The target is a MoaD/ThiS family protein from an Armatimonadota bacterium.

Target sequence: MDAMKVEVRLFGSLREYLPQDARGHRAFVELDDGSTVHSLLQRLGVPNISYVVTVNDEAVDALHQLQDGDVVSVFPPIAGG

Starting nanobody, numbered sequentially along the chain: QVQLQESGGGLVQAGGSLRLSCAASGSSVSINDVTWYRQAPGKQREWVATMTDGGFTVYASSVEGRFTLSRDNAKNTVYLQMNSLKPEDTAVYYCNLDDDGVDYWGQGTQVTVSS

Every structure and every effect on binding described here comes from computation, not from experiment.

## Variant 1: D103->T

We begin in the nanobody's CDR3, where D103 forms a salt bridge with the target's R15. We replace it with threonine, and predicted affinity falls. The variant cannot be placed reliably on the target, so we have no new contacts to read. The likely cost is the charge, since a short, neutral threonine cannot pair with arginine as a carboxylate does. We keep the starting design as the parent sequence.

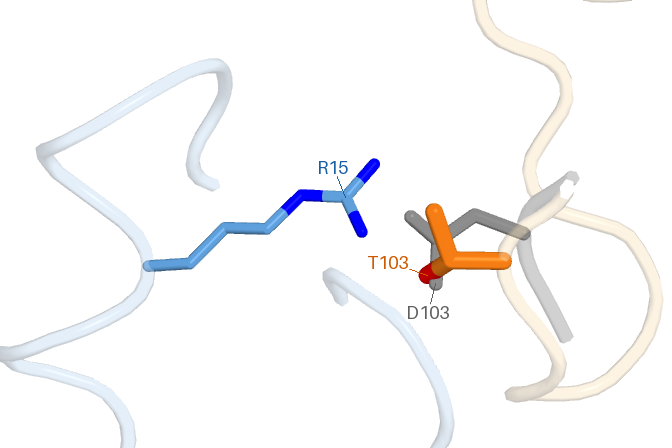
D103->T laid onto the parent's pose near target R15, with the old side chain gray, the new one orange and target residues blue. Only one of the repeated predictions is pictured each time, with dashes for its possible hydrogen bonds; some don't hold up in repeat predictions, and the text doesn't count them.

## Variant 2: D53->N

Now to CDR2, where the binder's D53 has no consistent contact with the target. Asparagine keeps its shape and removes its charge. Predicted affinity is essentially unchanged. The variant's binding geometry is uncertain, but the result suggests that this charge matters little. The parent sequence stays.

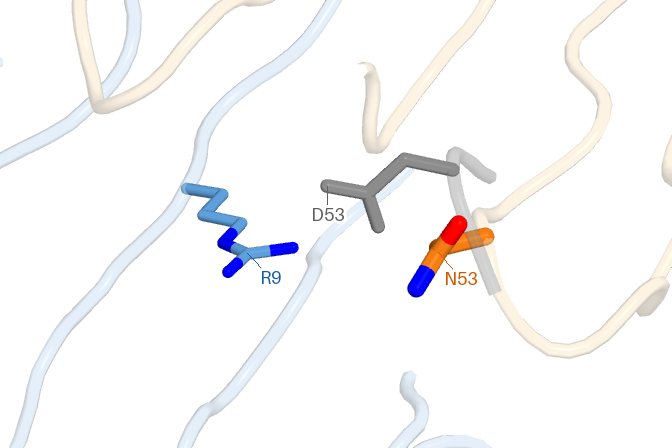
D53->N in close-up, with target R9.

## Variant 3: D100->N

We try the same substitution at D100 in CDR3, which only grazes the target's R23 and R26. The change is computed to be neutral, and we leave it behind. N100 finds no lasting partner. Apparently an acid gains little from merely lying near arginines.

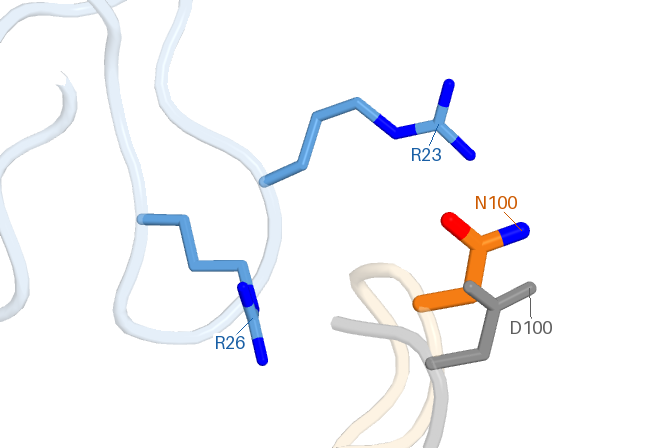
D100->N beside target R23 and R26.

## Variant 4: V102->Y

Two residues along, the binder's V102 makes no regular contact with the target. With a much larger tyrosine there, the variant performs about the same in silico. Y102 just brushes the target's R23, probably too lightly to matter, so the parent sequence keeps its valine.

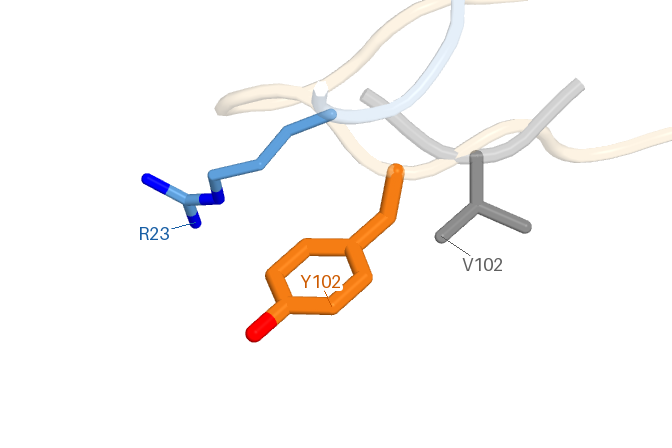
V102->Y, shown with target R23.

## Variant 5: F56->D

Back in CDR2, F56 rests against the target's T54 and D57. Put aspartate in its place, and the variant is expected to be a weaker binder. No dependable pose emerges. We can infer two possible costs: the ring's packing is gone, and a negative charge now sits close to the target's acidic D57. We keep F56.

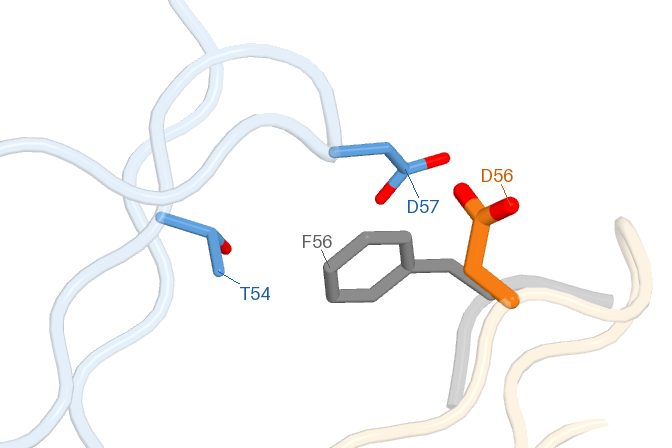
F56->D laid onto the parent's pose, with target T54 and D57.

## Variant 6: D33->Y/D98->W/V102->T/D103->Q

Here four substitutions come together. D33, in CDR1, packs against the target's F11 and hydrogen-bonds to its H25. In CDR3, D98 packs against and hydrogen-bonds to that same histidine and forms a salt bridge with target R26. V102 has no regular partner, and D103 pairs with target R15.

The combination underperforms in silico and is dropped. Its placement on the target is unresolved. Removing three acids that face histidine and arginine side chains is a plausible cause, as is crowding by the new rings, but we cannot single out one substitution.

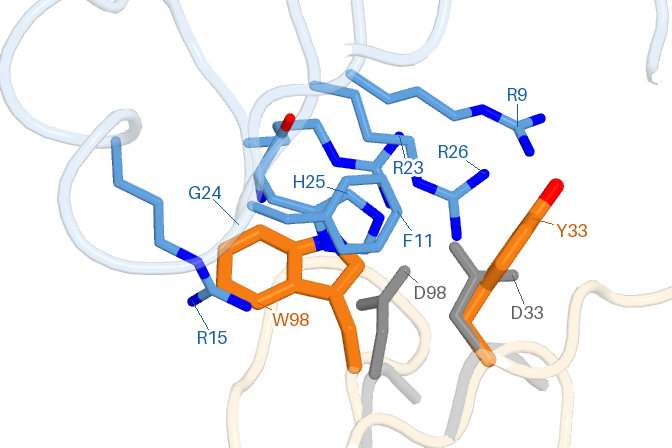
D98->W and D33->Y laid onto the parent's pose, near target F11, R15, H25 and R26.

## Variant 7: D98->S

This time the binder's D98, the partner of target H25 and R26, changes alone, to a small, neutral serine. The substitution is computed to be unfavorable, and the variant has no trustworthy pose. Serine can hydrogen-bond, but it has less reach and cannot form a salt bridge, so the carboxylate itself seems to matter. D98 stays.

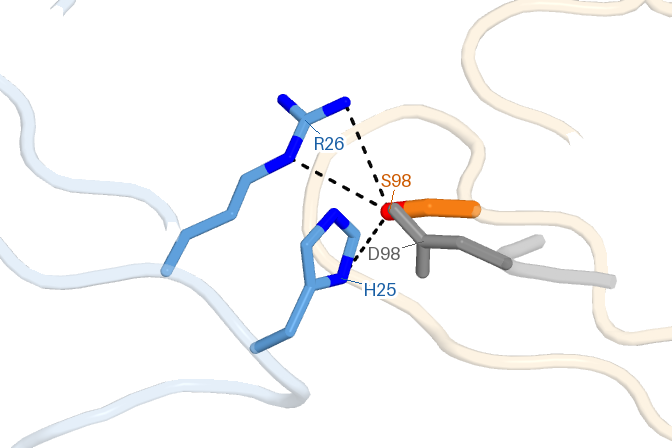
D98->S with target H25 and R26.

## Variant 8: D100->K

We return to the binder's D100, in glancing contact with target R23 and R26, and reverse its charge. Predicted affinity holds level. K100 makes no persistent contact and is not carried forward. Acid, amide and base all fare alike here, which suggests that this side chain lies outside the working interface.

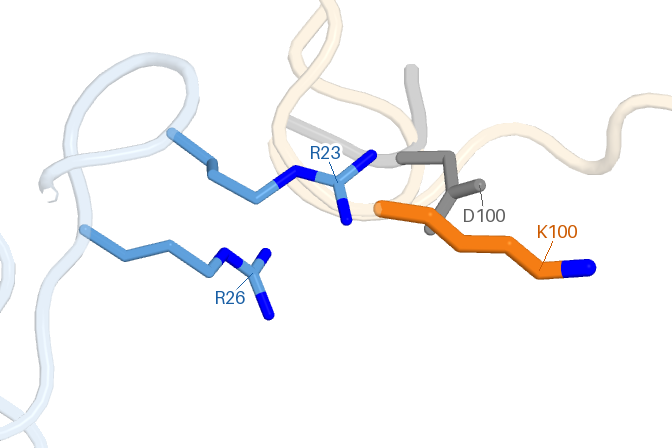
D100->K near target R23 and R26.

## Variant 9: D33->N/V58->W/N96->Y/G101->Q

This set spans all three loops. The binder's D33 contacts target F11 and H25, and V58 in CDR2 lies against target V52 and F75. In CDR3, N96 grazes target R15, while G101 makes a backbone-to-backbone hydrogen bond with target G24.

Predicted affinity falls, and we retain the parent sequence. The binding geometry is too uncertain to show new contacts. Tryptophan may be too large for the valine's site, or the charge at position 33 may be missed, but this variant cannot separate the possibilities.

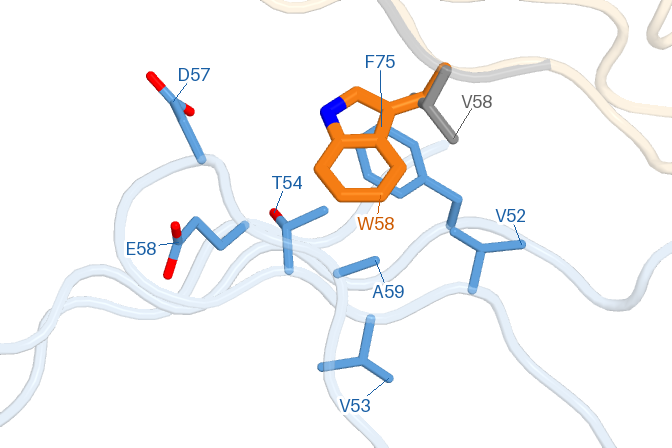
V58->W laid onto the parent's pose, among target residues including V52, T54, D57 and F75.

## Variant 10: V102->G

Next we remove the side chain of the binder's V102, which has no regular contact. The variant is expected to bind about as well as the parent sequence and is not kept. G102 has no partner either, though contacts shift elsewhere. The backbone of binder G54 gains a hydrogen bond to target D57, and binder D98 packs against target R26. Meanwhile binder V58 leaves target V52, and binder G101 loses its bond to target G24. These shifts may simply cancel.

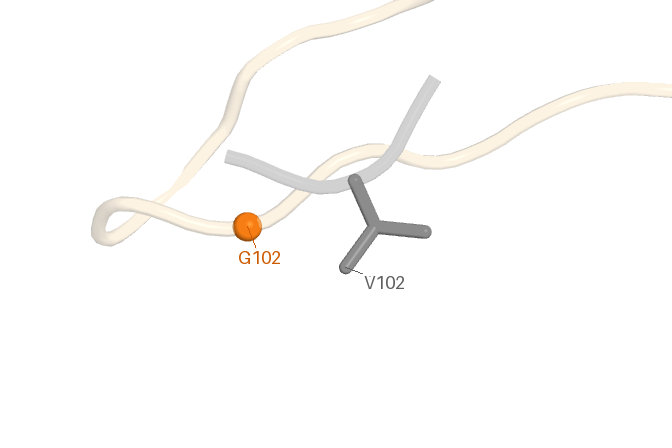
V102->G, with no target residue close enough to be drawn.

## Variant 11: D53->W

The binder's D53 still has no consistent partner, and now we try tryptophan there. This variant outperforms the parent sequence in silico and takes its place.

W53 itself only skims the target's R9 and D57, but its CDR2 neighbors engage more. Binder T52 and the backbone of G54 hydrogen-bond to target D57, and binder F56 packs against target A59. Since asparagine made no difference, losing the charge is unlikely to be the whole explanation. The large ring may help seat the loop.

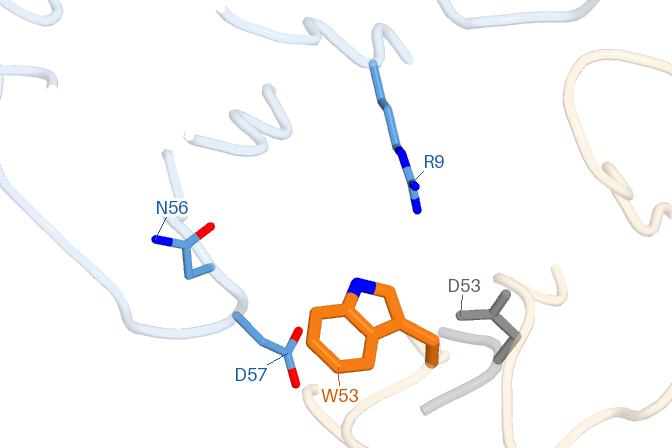
D53->W with target R9, N56 and D57.

## Variant 12: F56->R

In this new parent sequence, F56 lies against the target's V52, T54 and A59. We substitute arginine, and the change is computed to be neutral, so it is not adopted.

R56 packs against target D57 and hydrogen-bonds to its backbone. Elsewhere, binder W47 loses contact with target G12, and binder G54 loses its bond to D57. This looks like an even trade. Set beside the aspartate result, it suggests that this site accepts a long, positive side chain more readily than a short, negative one.

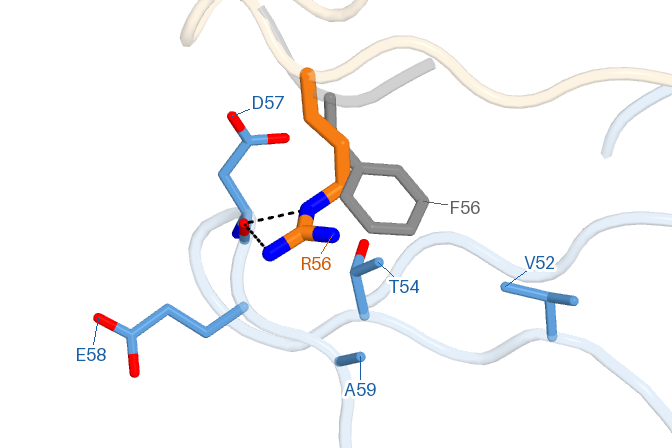
F56->R near target V52, T54, D57 and A59.

## Variant 13: G101->F

G101 in CDR3 holds the target's G24 through a backbone hydrogen bond alone. Give it a phenylalanine side chain, and predicted affinity rises. This becomes the parent sequence.

F101 keeps the backbone bond and packs against target E7, R26, A27 and F28. Binder N32 gains a hydrogen bond to target R26, D98 packs against that arginine, and D103 forms a backbone bond with target R23. Binder D33 and D98 lose hydrogen bonds to target H25, and F56 leaves target A59. The ring probably outweighs those losses by covering a stretch of strand that glycine could not reach.

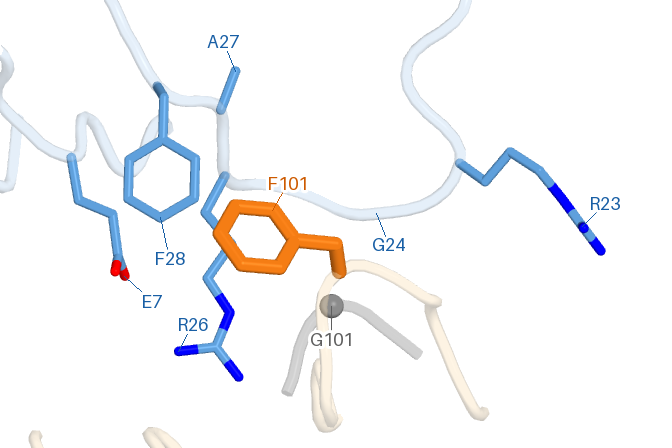
G101->F with target E7, G24, R26, A27 and F28.

## Variant 14: G54->R/F56->R/T57->G/Y59->G

These four substitutions are all in CDR2. The backbone of binder G54 hydrogen-bonds to target D57, and binder F56 packs against target V52 and T54. Binder T57 and Y59 have no stable contacts.

The variant is expected to be a stronger binder, and we carry all four forward. Both new arginines pack against target D57, with R56 adding a salt bridge and a hydrogen bond to its backbone. Binder G57 remains without a partner, while G59 makes a backbone-to-backbone bond with target A79. Binder D33 regains its bond to target H25, W47 packs against target I78, and T52 against target D57.

Positive charge around that aspartate makes chemical sense, and the glycines may let the backbone adjust. But F56->R alone was neutral in an earlier parent sequence, so the credit belongs to the set.

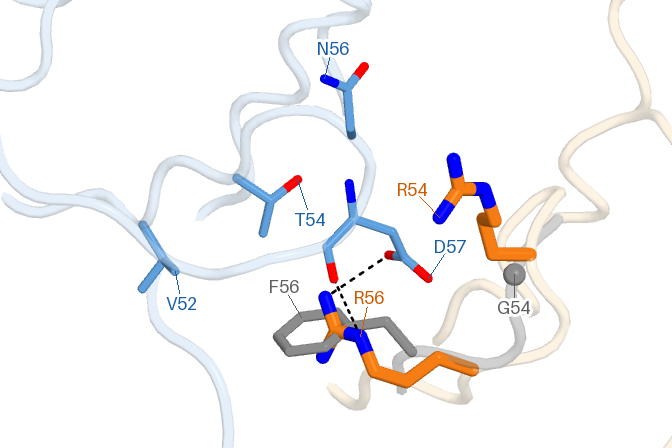
F56->R and G54->R with target V52, T54, N56 and D57.

## Variant 15: W53->M

By now the binder's W53 packs against the target's N56 and V71. Methionine is also hydrophobic, but slimmer and more flexible. Predicted affinity falls sharply. M53 no longer packs against either residue and only grazes target R9. The site seems to reward a broad, rigid ring rather than hydrophobicity alone, and we keep the tryptophan.

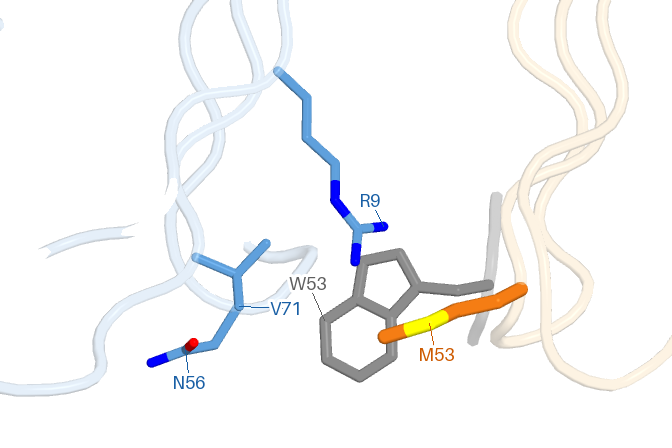
W53->M with target R9, N56 and V71.

## Variant 16: V58->F/D98->A/D99->L/F101->P

The binder's V58 packs against target F75 and I78. D98 has hydrogen bonds and packing with target H25 and R26, plus the salt bridge to R26, which D99 only brushes. F101 covers target E7, R26, A27 and F28 and bonds to the backbone of G24.

Together, the substitutions are computed to be strongly unfavorable and are discarded. No reliable pose is found. Alanine removes a carboxylate that mattered earlier, and proline has neither an aromatic ring nor a backbone NH. Both are plausible causes, although we cannot divide the loss among the four.

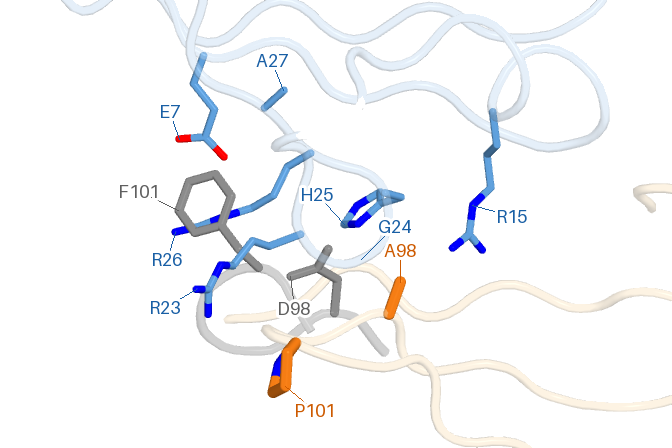
D98->A and F101->P near target G24, H25, R26 and A27.

## What the predictions favor

The best design is variant 14, which carries D53->W/G54->R/F56->R/T57->G/Y59->G/G101->F. It is expected to be a much stronger binder than the starting nanobody, and its interface is modelled with confidence.

Its sequence is: QVQLQESGGGLVQAGGSLRLSCAASGSSVSINDVTWYRQAPGKQREWVATMTWRGRGVGASSVEGRFTLSRDNAKNTVYLQMNSLKPEDTAVYYCNLDDDFVDYWGQGTQVTVSS

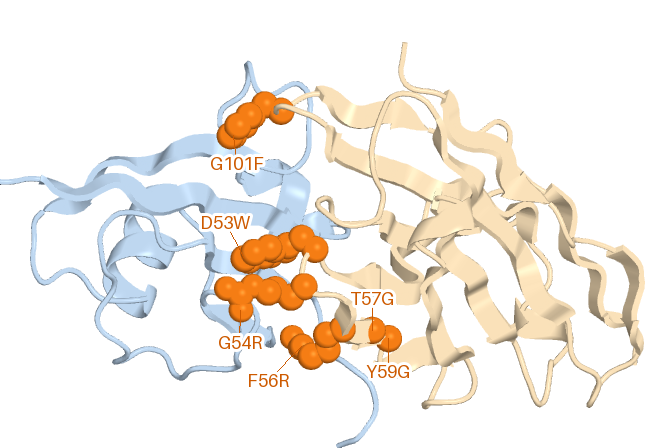
The whole final complex, with the target pale blue, the binder pale orange and side chains that differ from the start as orange spheres.

The predictions favor acids at binder positions 98 and 103, paired with target R26 and R15. They favor large aromatics at two sites: tryptophan at 53, against target N56 and V71, and phenylalanine at 101, across target E7, R26, A27 and F28. Arginines at binder positions 54 and 56 suit target D57, with glycines at 57 and 59, though the gain is seen only for that group as a whole.

The rest of the modelled interface rests on residues never changed alone. Binder D33 forms a salt bridge with target R9 and contacts F11 and H25, while binder T52 hydrogen-bonds to target D57. Binder Y37, W47, T50, V58 and S61 cover the largely nonpolar surface of target F11, G12 and F75 through I78.

Binder positions 100 and 102 appear to offer little. The predictions argue against neutralizing D98 or D103, putting an acid at 56, or trading the ring at 53 for a slimmer side chain.